The target is a polymerase nucleotidyl transferase domain-containing protein from Planctomycetota, and the chain shown may be one domain of it.

Target sequence: MPTLRGMGVLRIGVFGSRARGAGRVDSDVDVLVEFEAHRDLLDLVAVKQHLESVLGLPVDVTTPSGLRDSDRPAILRDLRYAA

The starting binder is a designed three-helix miniprotein of 64 residues: DVIEEVRRAFQAGEFDNREIKQAQRVLARILRETPDPAERRRKIRRFYRRFLREVEERRRRRAQ

The predicted pose of the binder on its target:
């Protein structure tokens, strides 16, 4: 986690098909990231690119404020925080 | 300035998940494909102008 903290990450979790164990081997990884308050979209992209480099898979990053109310229950059901 | 406008809107939580996914994919492509800093900045500004317009249009449709 030190590298992610250097990018302004306070907390990170995985959700979507991979969190349920239903994802295809090559499917995108969905992550929910809580950022420090002063971070911007380029900080989010840095996290995306870092995770893609580490995992070797496409990664999509979202934030808690970006979740629509209609999507929130399904995402929270699947969410698995990383240690 | 459009870069500052997007920064402020992001920090205020004004973008939804679909908008964030679009933006991150386009920005990642720009960063990957454009090594020259000045050209990179111009591409980001051009994208941000289009992005904000699309976000505003979507919000207008929801308000109806």
């Amino acid at each position: 986690m030190p590298t992610l903290r250097g990018m302004g990450v306070l907390r990170i979790g995985v959700f979507g098909s991979r969190a349920r164990g239903a994802g295809r081997v090559d499917s995108d990884v969905d992550v929910l990231v809580e950022f420090e308050a002063h971070r911007d979209l380029l900080d989010l992209v840095a996290v995306k690119q870092h995770l893609e480099s580490v995992l070797g898979l496409p990664v999509d990053v979202t934030t808690p404020s970006g979740l629509r109310d209609s999507d929130r229950p399904a995402i929270l059901r699947d969410l698995r925080y990383a240690a | 300035d459009v870069i500052e406008e997007v920064r402020r809107a992001f920090q205020a939580g004004e973008f939804d998940n679909r908008e964030i996914k679009q933006a991150q994919r386009v920005l990642a492509r720009i960063l990957r494909e454009t090594p020259d800093p000045a050209e990179r900045r111009r591409k980001i500004r051009r994208f941000y102008r289009r992005f904000l317009r699309e976000v505003e249009e979507r919000r207008r449709r929801r308000a109806q």

Every structure and every binding outcome described here was computed by a prediction model; none was measured.

In the starting model, helices 1 and 2 of the binder do most of the work. On helix 1, binder Arg7 forms a salt bridge with target Asp40, Phe10 sits among target Arg39, Asp40, Leu41, Leu44 and Thr63, and the Gln11 side chain hydrogen-bonds to the backbone of target His38. On helix 2, Asn17 pairs backbone to backbone with target Gly66, Lys21 and Arg25 reach target acids, and Gln24 lies over Leu44, Lys48, Asp60 and Val61 while its side chain hydrogen-bonds to the backbone of Val61. Leu27 rests on target Leu42 and Val45, and Ala28 on Lys48. Helix 3 stays mostly behind the other two. Each candidate below changes several residues of the running best at once, and replaces it only if it is predicted to bind better.

Where F10Y/N17D/Q24M/L52I is made, this binder's affinity is predicted to slip. Phe10 touched Leu44 and Thr63; Tyr10 reaches neither, though it keeps Arg39, Asp40 and Leu41. Asp17 retains the backbone pairing with Gly66 but leaves Thr62. Met24 still covers Leu44, Lys48 and Val61, yet loses the hydrogen bond to Val61. Residue 52 has no steady target contact either way. One possible reason is that tyrosine's added hydroxyl suits the leucine-lined site less than a plain ring. The starting design remains the running best.

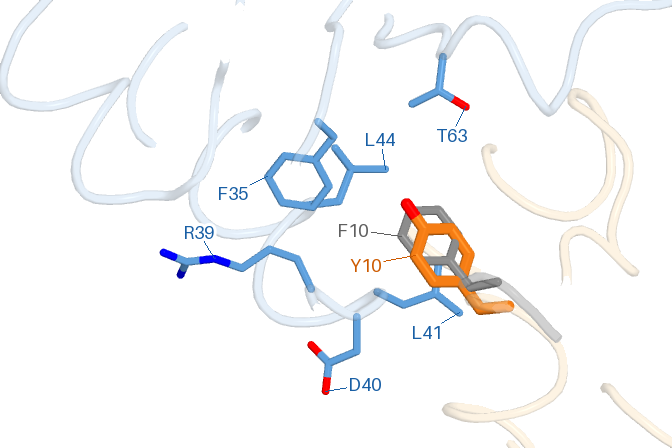
Close-up of F10Y with target residues Phe35, Arg39, Asp40, Leu41, Leu44 and Thr63; the old side chain is gray, the new one orange and the target's residues blue. Throughout, dashed lines are the polar contacts of just the one model drawn; some don't hold up in repeat predictions, and the text doesn't count them.

Modelled against the running best, the candidate with Q11R/N17D/A28L comes out far worse. Arg11 still lies against target His38 but no longer hydrogen-bonds to its backbone. Asp17 gains a side-chain hydrogen bond to Thr62 and keeps the Gly66 pairing, so its own contacts look sound. Leu28 trades Lys48 for Val45 and Gln49. The lost hydrogen bond at position 11 may contribute, but the three substitutions cannot be separated. None is kept.

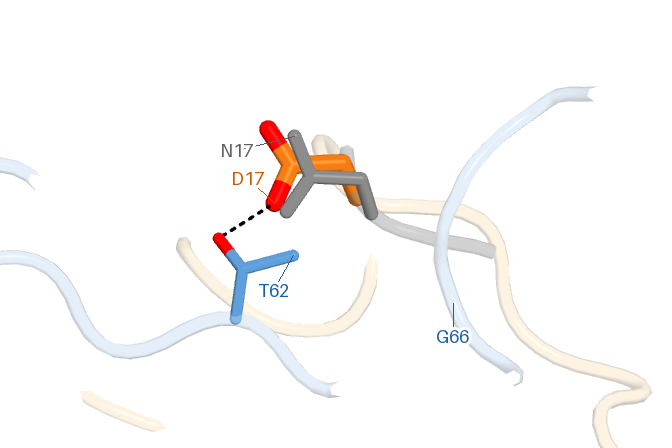
Close-up of N17D with target residues Thr62 and Gly66.

Once R7L/F10V/Q24H is introduced, the binder is predicted to become a far weaker binder. The model finds no settled placement for this candidate, so there are no new contacts to read. What was at stake is clear from the running best: Arg7's salt bridge with Asp40, Phe10's broad contact, and Gln24's hydrogen bond to Val61. Leucine at position 7 carries no charge to pair with Asp40, which is one likely handicap among the three changes. The running best is unchanged.

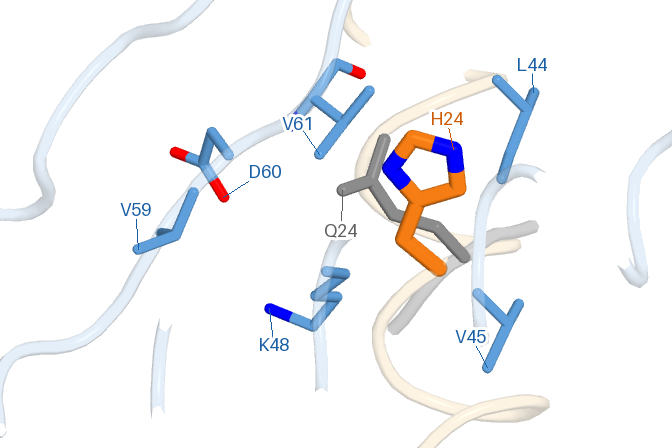
Close-up of Q24H with target residues Leu44, Val45, Lys48, Val59, Asp60 and Val61.

Bearing the N17R/R18P/I20L/L31I substitutions, the binder is predicted to bind the target more strongly. Arg17 keeps the Gly66 backbone pairing and contact with Thr62, and adds Phe15 and a salt bridge with Asp30. Lys21 gives up its own salt bridge with that aspartate. Pro18 removes a positive charge that sat near target Arg68. Leu20 lightly touches a wider set of residues than Ile20 did, from Leu41 to Gly66, while position 31 hardly changes. The opposite charges of Arg17 and Asp30 plausibly help, though no single substitution is isolated. All four are carried forward in the new running best.

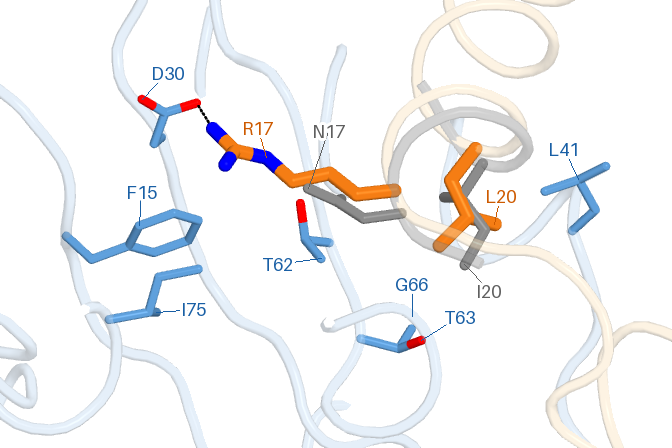
Close-up of N17R and I20L with target residues Phe15, Asp30, Leu41, Thr62, Thr63, Gly66 and Ile75.

Where E4A/R58N/R59A is made, this binder's affinity is predicted to be preserved. Glu4, Arg58 and Arg59 have no steady contact with the target, and neither do their replacements. The one new feature is elsewhere: binder Asp16, in the loop before helix 2, now forms a salt bridge with target Arg68. The near-equal result probably reflects how far the changed side chains lie from the interface. The substitutions are not carried forward.

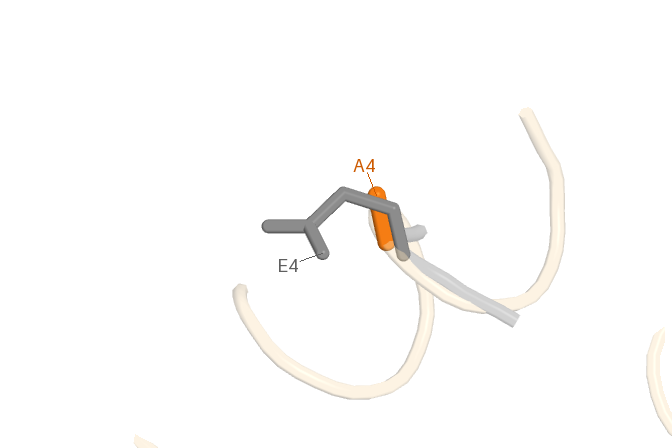
Close-up of E4A, with no target residue close enough to be drawn.

Modelled against the running best, the candidate with F15I/D16S/R17H comes out worse. Ile15 and Ser16, both in the loop, keep only a light touch on target Gly66, much as before. Position 17 changes more. His17 stays on Thr62 and hydrogen-bonds to it, but loses Phe15, the salt bridge with Asp30 and the backbone pairing with Gly66. Histidine is smaller than arginine and less reliably charged, which may be why Asp30 goes unanswered. The running best keeps Arg17.

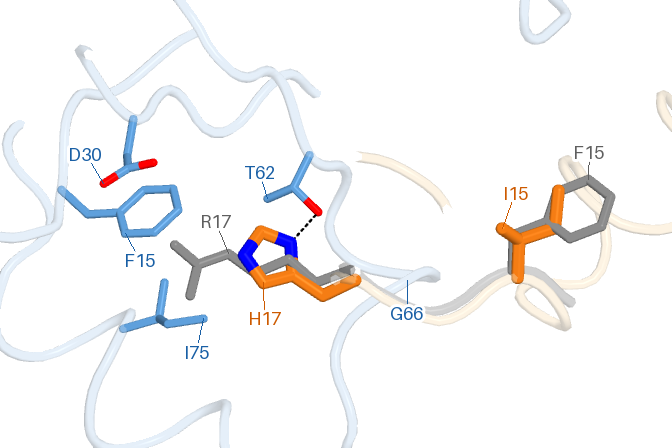
Close-up of R17H and F15I with target residues Phe15, Asp30, Thr62, Gly66 and Ile75.

Once L20I/L27I/A28L is introduced, the binder is predicted to become a weaker binder. Ile20 settles on Leu44 alone, giving up the light, wide contact of Leu20. Ile27 keeps Leu42 and Val45 but leaves Leu41. Leu28 gains Val45, yet the hydrogen bond from the backbone at position 28 to target Gln49 disappears. A new salt bridge between binder Arg32 and target Glu52 does not make up the difference. The larger side chain at position 28 may crowd a close approach. The running best stands.

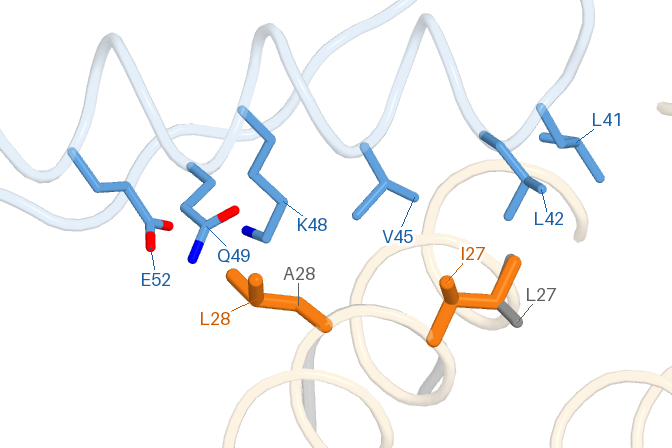
Close-up of A28L and L27I with target residues Leu41, Leu42, Val45, Lys48, Gln49 and Glu52.

Bearing the R7Q/P18A/Q24R/I44V substitutions, the binder is predicted to bind the target far less strongly. Again the model settles on no reliable placement, and the new contacts are unknown. In the running best, Pro18 and Ile44 only graze the target, whereas Arg7 and Gln24 hold specific contacts with Asp40 and Val61. Glutamine at position 7 is neutral and cannot replace the salt bridge, which may matter here. Nothing is carried forward.

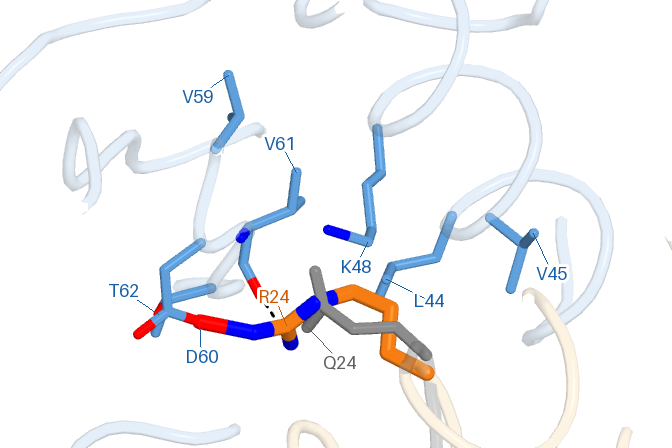
Close-up of Q24R with target residues Leu44, Val45, Lys48, Val59, Asp60, Val61 and Thr62.

Where V6F/L20I/Y48H is made, this binder's affinity is predicted to slip by a large margin. Phe6 still lies on Leu41, as Val6 did, and His48 on helix 3 makes firmer contact with Leu42 than Tyr48. Ile20, however, now only skims Leu44 and Val61. Nearby, Phe10 loses Phe35 and Thr63, and Leu27 loses Leu42. The bulkier ring at position 6 may disturb Phe10, one helical turn away, but the blame could be shared. The running best does not change.

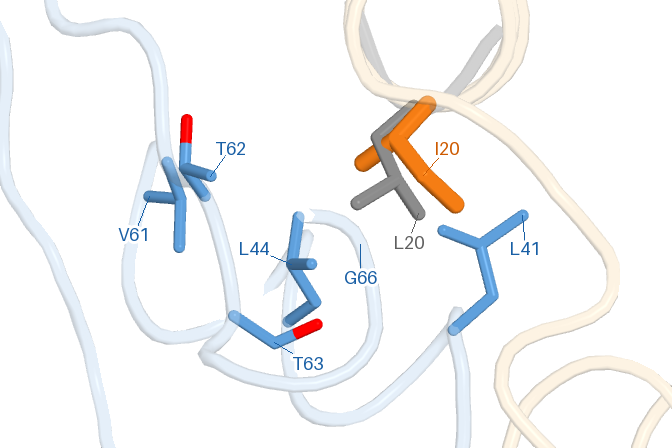
Close-up of L20I with target residues Leu41, Leu44, Val61, Thr62, Thr63 and Gly66.

Modelled against the running best, the candidate with F10L/Q11R/Q24R comes out far worse. Leu10 keeps Asp40 and gains a backbone hydrogen bond to Ser65, but abandons Phe35, Arg39, Leu41, Leu44 and Thr63. Arg11 shifts its hydrogen bond from the backbone of His38 and Arg39 to that of Ala37. Arg24 looks good on paper: it keeps the hydrogen bond to Val61 and adds a salt bridge with Asp60. Meanwhile Arg25 loses its salt bridges with Asp28 and Asp60. Losing the broad aromatic ring at position 10 is a plausible cost. All three substitutions are dropped.

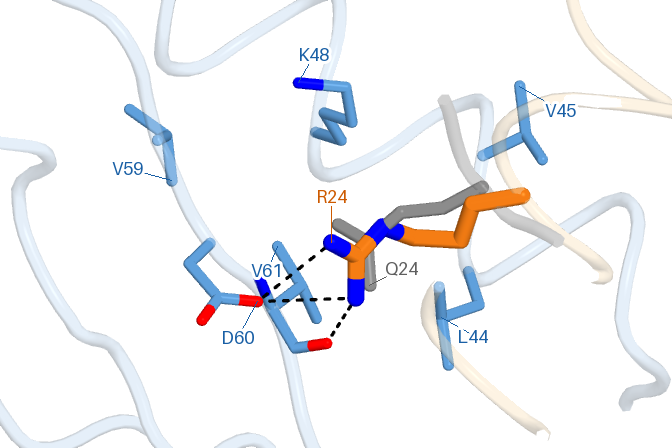
Close-up of Q24R with target residues Leu44, Val45, Lys48, Val59, Asp60 and Val61.

Once R17V/Q24R/A28D is introduced, the binder is predicted to become a far weaker binder. No dependable placement emerges, so only the contacts at risk can be described. Arg17 held Asp30, Thr62, Phe15 and Gly66; Gln24 held Val61; Ala28 sat on Lys48 and Gln49, with a backbone hydrogen bond to the latter. Valine has no charge to offer Asp30, a probable weakness, though the other two changes may weigh as much. The running best remains in place.

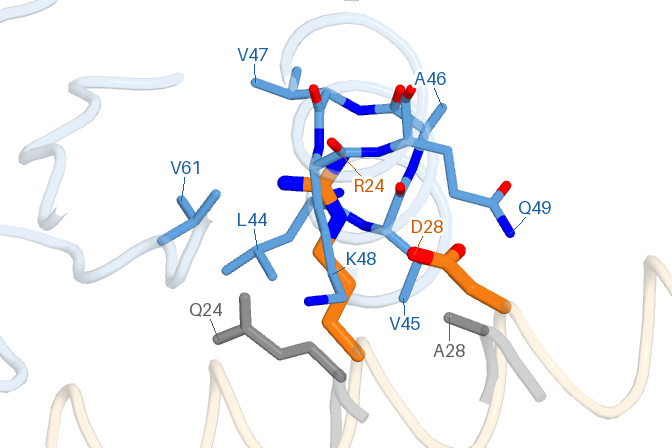
Close-up of Q24R and A28D, the variant laid onto the earlier design's pose, with target residues Leu44, Val45, Ala46, Val47, Lys48, Gln49 and Val61.

Bearing the R7K/R17L/Q24R substitutions, the binder is predicted to bind the target far less strongly. Here too the model offers no trustworthy arrangement of the two chains. Lys7 preserves the positive charge that faced Asp40, so charge alone does not account for the result at that position. Leu17, by contrast, cannot form a salt bridge with Asp30, and that loss may contribute. The running best keeps Arg7, Arg17 and Gln24.

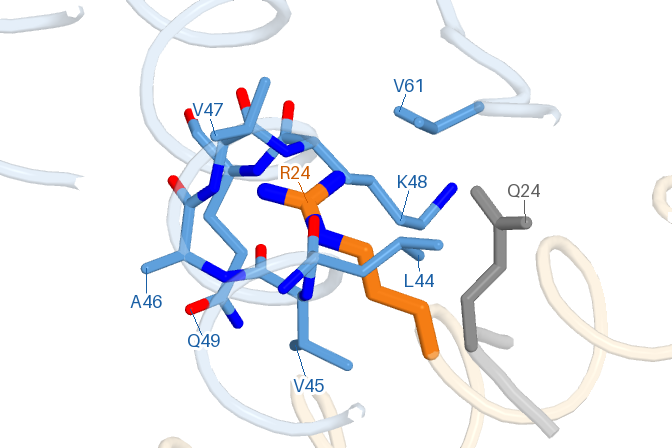
Close-up of Q24R, the variant laid onto the earlier design's pose, with target residues Leu44, Val45, Ala46, Val47, Lys48, Gln49 and Val61.

Where F10R/Q11R/D16G/Q24L is made, this binder's affinity is predicted to slip. Arg10 swaps the ring's broad contact for hydrogen bonds involving Arg39 and Ser65. Arg11 moves to the backbone of Ala37, and Gly16 still just brushes Gly66. Leu24 gains Leu41 and Val45 but loses the Val61 hydrogen bond, as well as Lys48 and Asp60. Arg25 again loses both of its salt bridges. A charged side chain is probably a poor replacement for an aromatic one beside Leu41 and Leu44. None of the four is retained.

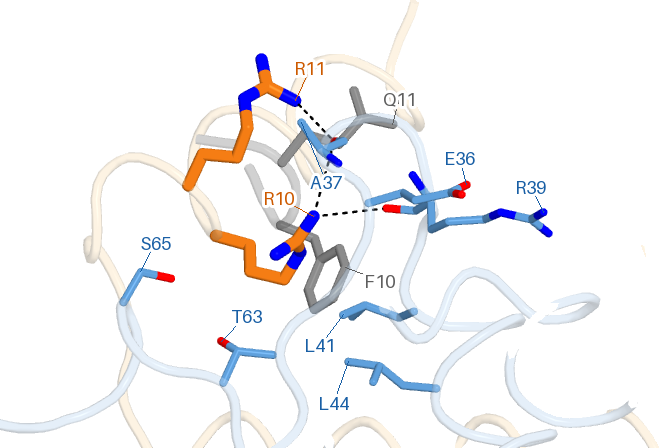
Close-up of F10R and Q11R with target residues Glu36, Ala37, Arg39, Leu41, Leu44, Thr63 and Ser65.

Modelled against the running best, the candidate with E4A/V26T/R58N comes out better. None of these positions has a steady target contact before or after. Elsewhere, Asp16 forms a salt bridge with Arg68, and Pro18 rests more firmly on that same arginine. The Asp16 salt bridge also appeared with E4A/R58N/R59A, which was predicted to be no better than its reference, so it is not a sufficient explanation. The contacts leave the gain unexplained, and V26T cannot be credited alone. All three substitutions join the running best.

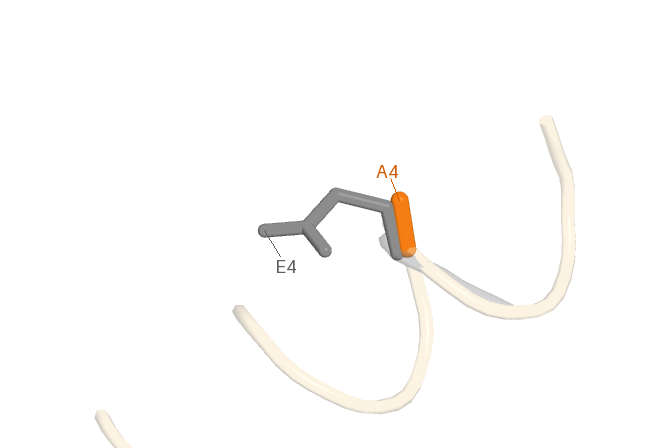
Close-up of E4A, with no target residue close enough to be drawn.

Once G13V/F15S/D16Q/L27I is introduced, the binder is predicted to become a far weaker binder. The model reaches no firm placement. In the running best, Gly13 and Phe15 touch the target only lightly, Asp16 pairs with Arg68, and Leu27 lies across Leu41, Leu42 and Val45. Neutral Gln16 cannot keep the salt bridge, one possible factor among four simultaneous changes. The running best is retained.

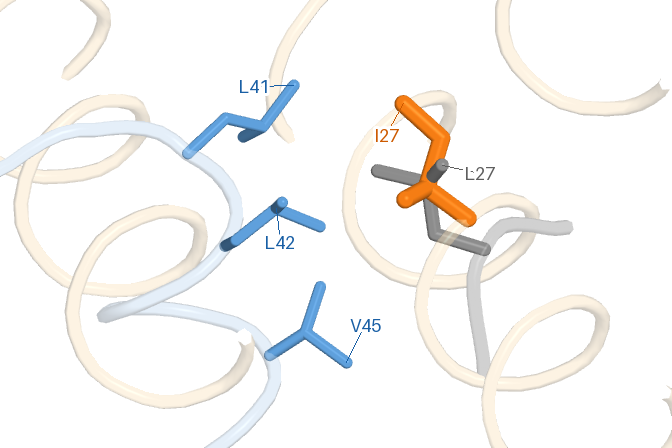
Close-up of L27I, the variant laid onto the earlier design's pose, with target residues Leu41, Leu42 and Val45.

Bearing the D36S/R41A/E54Y substitutions, the binder is predicted to bind the target with about unchanged strength. Asp36 lies in the loop before helix 3, and Arg41 and Glu54 on that helix. None has a steady target contact, and the new side chains make none. Their distance from the interface probably explains the small effect, even though two charges change to neutral groups on the binder's surface and a third gives way to an aromatic ring. The running best is left as it was.

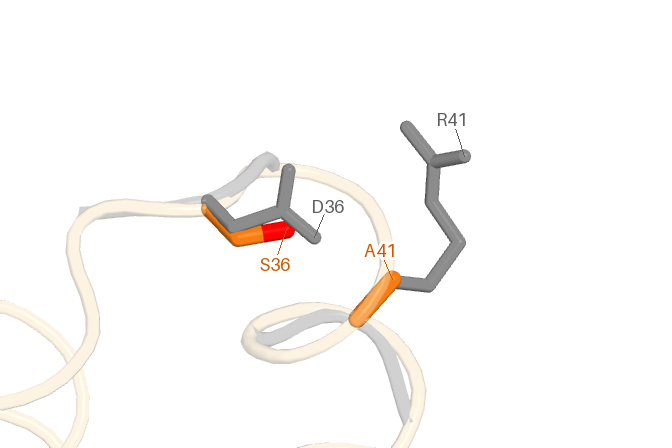
Close-up of D36S and R41A, with no target residue close enough to be drawn.

Where F15V/R17Y/L20V/A23E is made, this binder's affinity is predicted to slip by a large margin. Tyr17 retains Phe15, Thr62 and the Gly66 pairing, and replaces the salt bridge with a hydrogen bond to Asp30. Val20 contacts only Leu44, and Glu23 loses the light touch Ala23 had on Leu41. On helix 1, Phe10 leaves Phe35 and Gln11 loses His38. Valine's smaller side chain may cover too little at position 20, though the damage is spread across the interface. These substitutions are set aside.

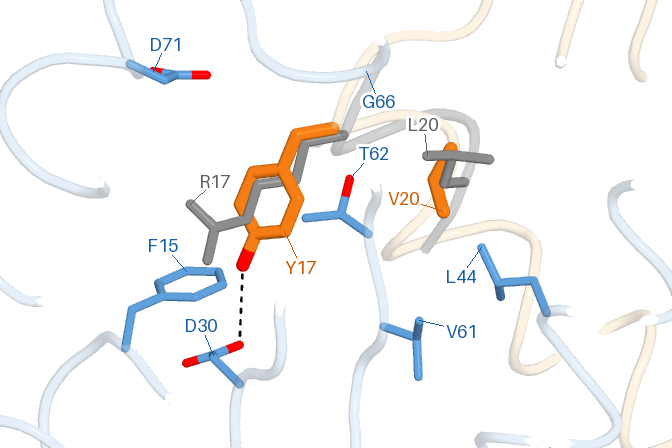
Close-up of R17Y and L20V with target residues Phe15, Asp30, Leu44, Val61, Thr62, Gly66 and Asp71.

Modelled against the running best, the candidate with G13D/R17K/L20E/Q24H comes out far worse. No confident arrangement is found, so the new contacts cannot be judged. Lys17 keeps the positive charge of Arg17, but Glu20 puts a negative charge where leucine had brushed Leu41, Leu44 and Val61. That mismatch is a likely problem, without excluding the other three changes. The running best stays.

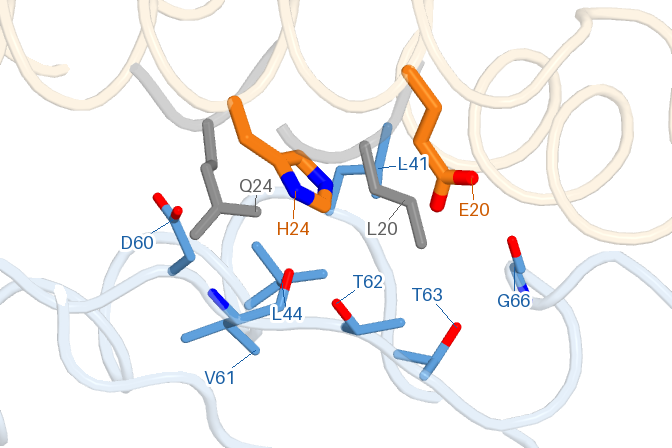
Close-up of Q24H and L20E with target residues Leu41, Leu44, Asp60, Val61, Thr62, Thr63 and Gly66.

The overall best is therefore the candidate that added E4A/V26T/R58N to N17R/R18P/I20L/L31I. It is predicted to bind better than the starting design.

Final sequence: DVIAEVRRAFQAGEFDRPELKQAQRTLARIIRETPDPAERRRKIRRFYRRFLREVEENRRRRAQ

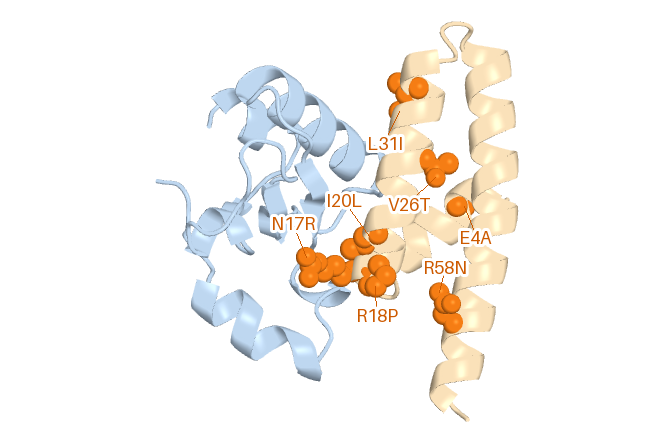
The whole final complex, with the target pale blue, the binder pale orange and the side chains that differ from the start shown as orange spheres.

What this target wants, as far as the predictions show, is a binder whose first two helices combine greasy contact with well-placed polar and charged groups. At position 10 they favor phenylalanine, lying among target Leu41, Leu44 and their neighbors; tyrosine, valine, leucine and arginine all appeared in weaker candidates. Position 20 favors leucine over isoleucine, valine or glutamate, and position 27 leucine over isoleucine, though every one of those comparisons included other changes.

The target's acids call for positive partners. Arginine at position 7 faces Asp40, and leucine, glutamine and even lysine there accompanied large predicted losses. Arginine at position 17 faces Asp30 and came with a predicted gain; aspartate, histidine, valine, leucine, tyrosine and lysine all came with losses. Since lysine failed at both positions, in mixed company, a positive charge alone may not be enough. Near target Arg68 the reverse holds: an acid such as Asp16 is a reasonable partner, but its separate value is unproven.

Position 24 favors glutamine, which covers Leu44 and hydrogen-bonds to the backbone of Val61. Methionine, leucine, histidine and arginine never accompanied an improvement, and arginine fell short even when it kept that hydrogen bond and gained a salt bridge. Glutamine at position 11 likewise looks better than arginine, and small alanine at position 28 better than leucine or aspartate.

Avoid, then, trimming the ring at position 10, putting a negative charge at position 20, or judging a substitution by one attractive new contact. Positions away from the target, such as 36, 41 and 54, appear more forgiving. They can still matter: the later predicted gain came from changes with no direct contact, for reasons the model's contacts do not reveal.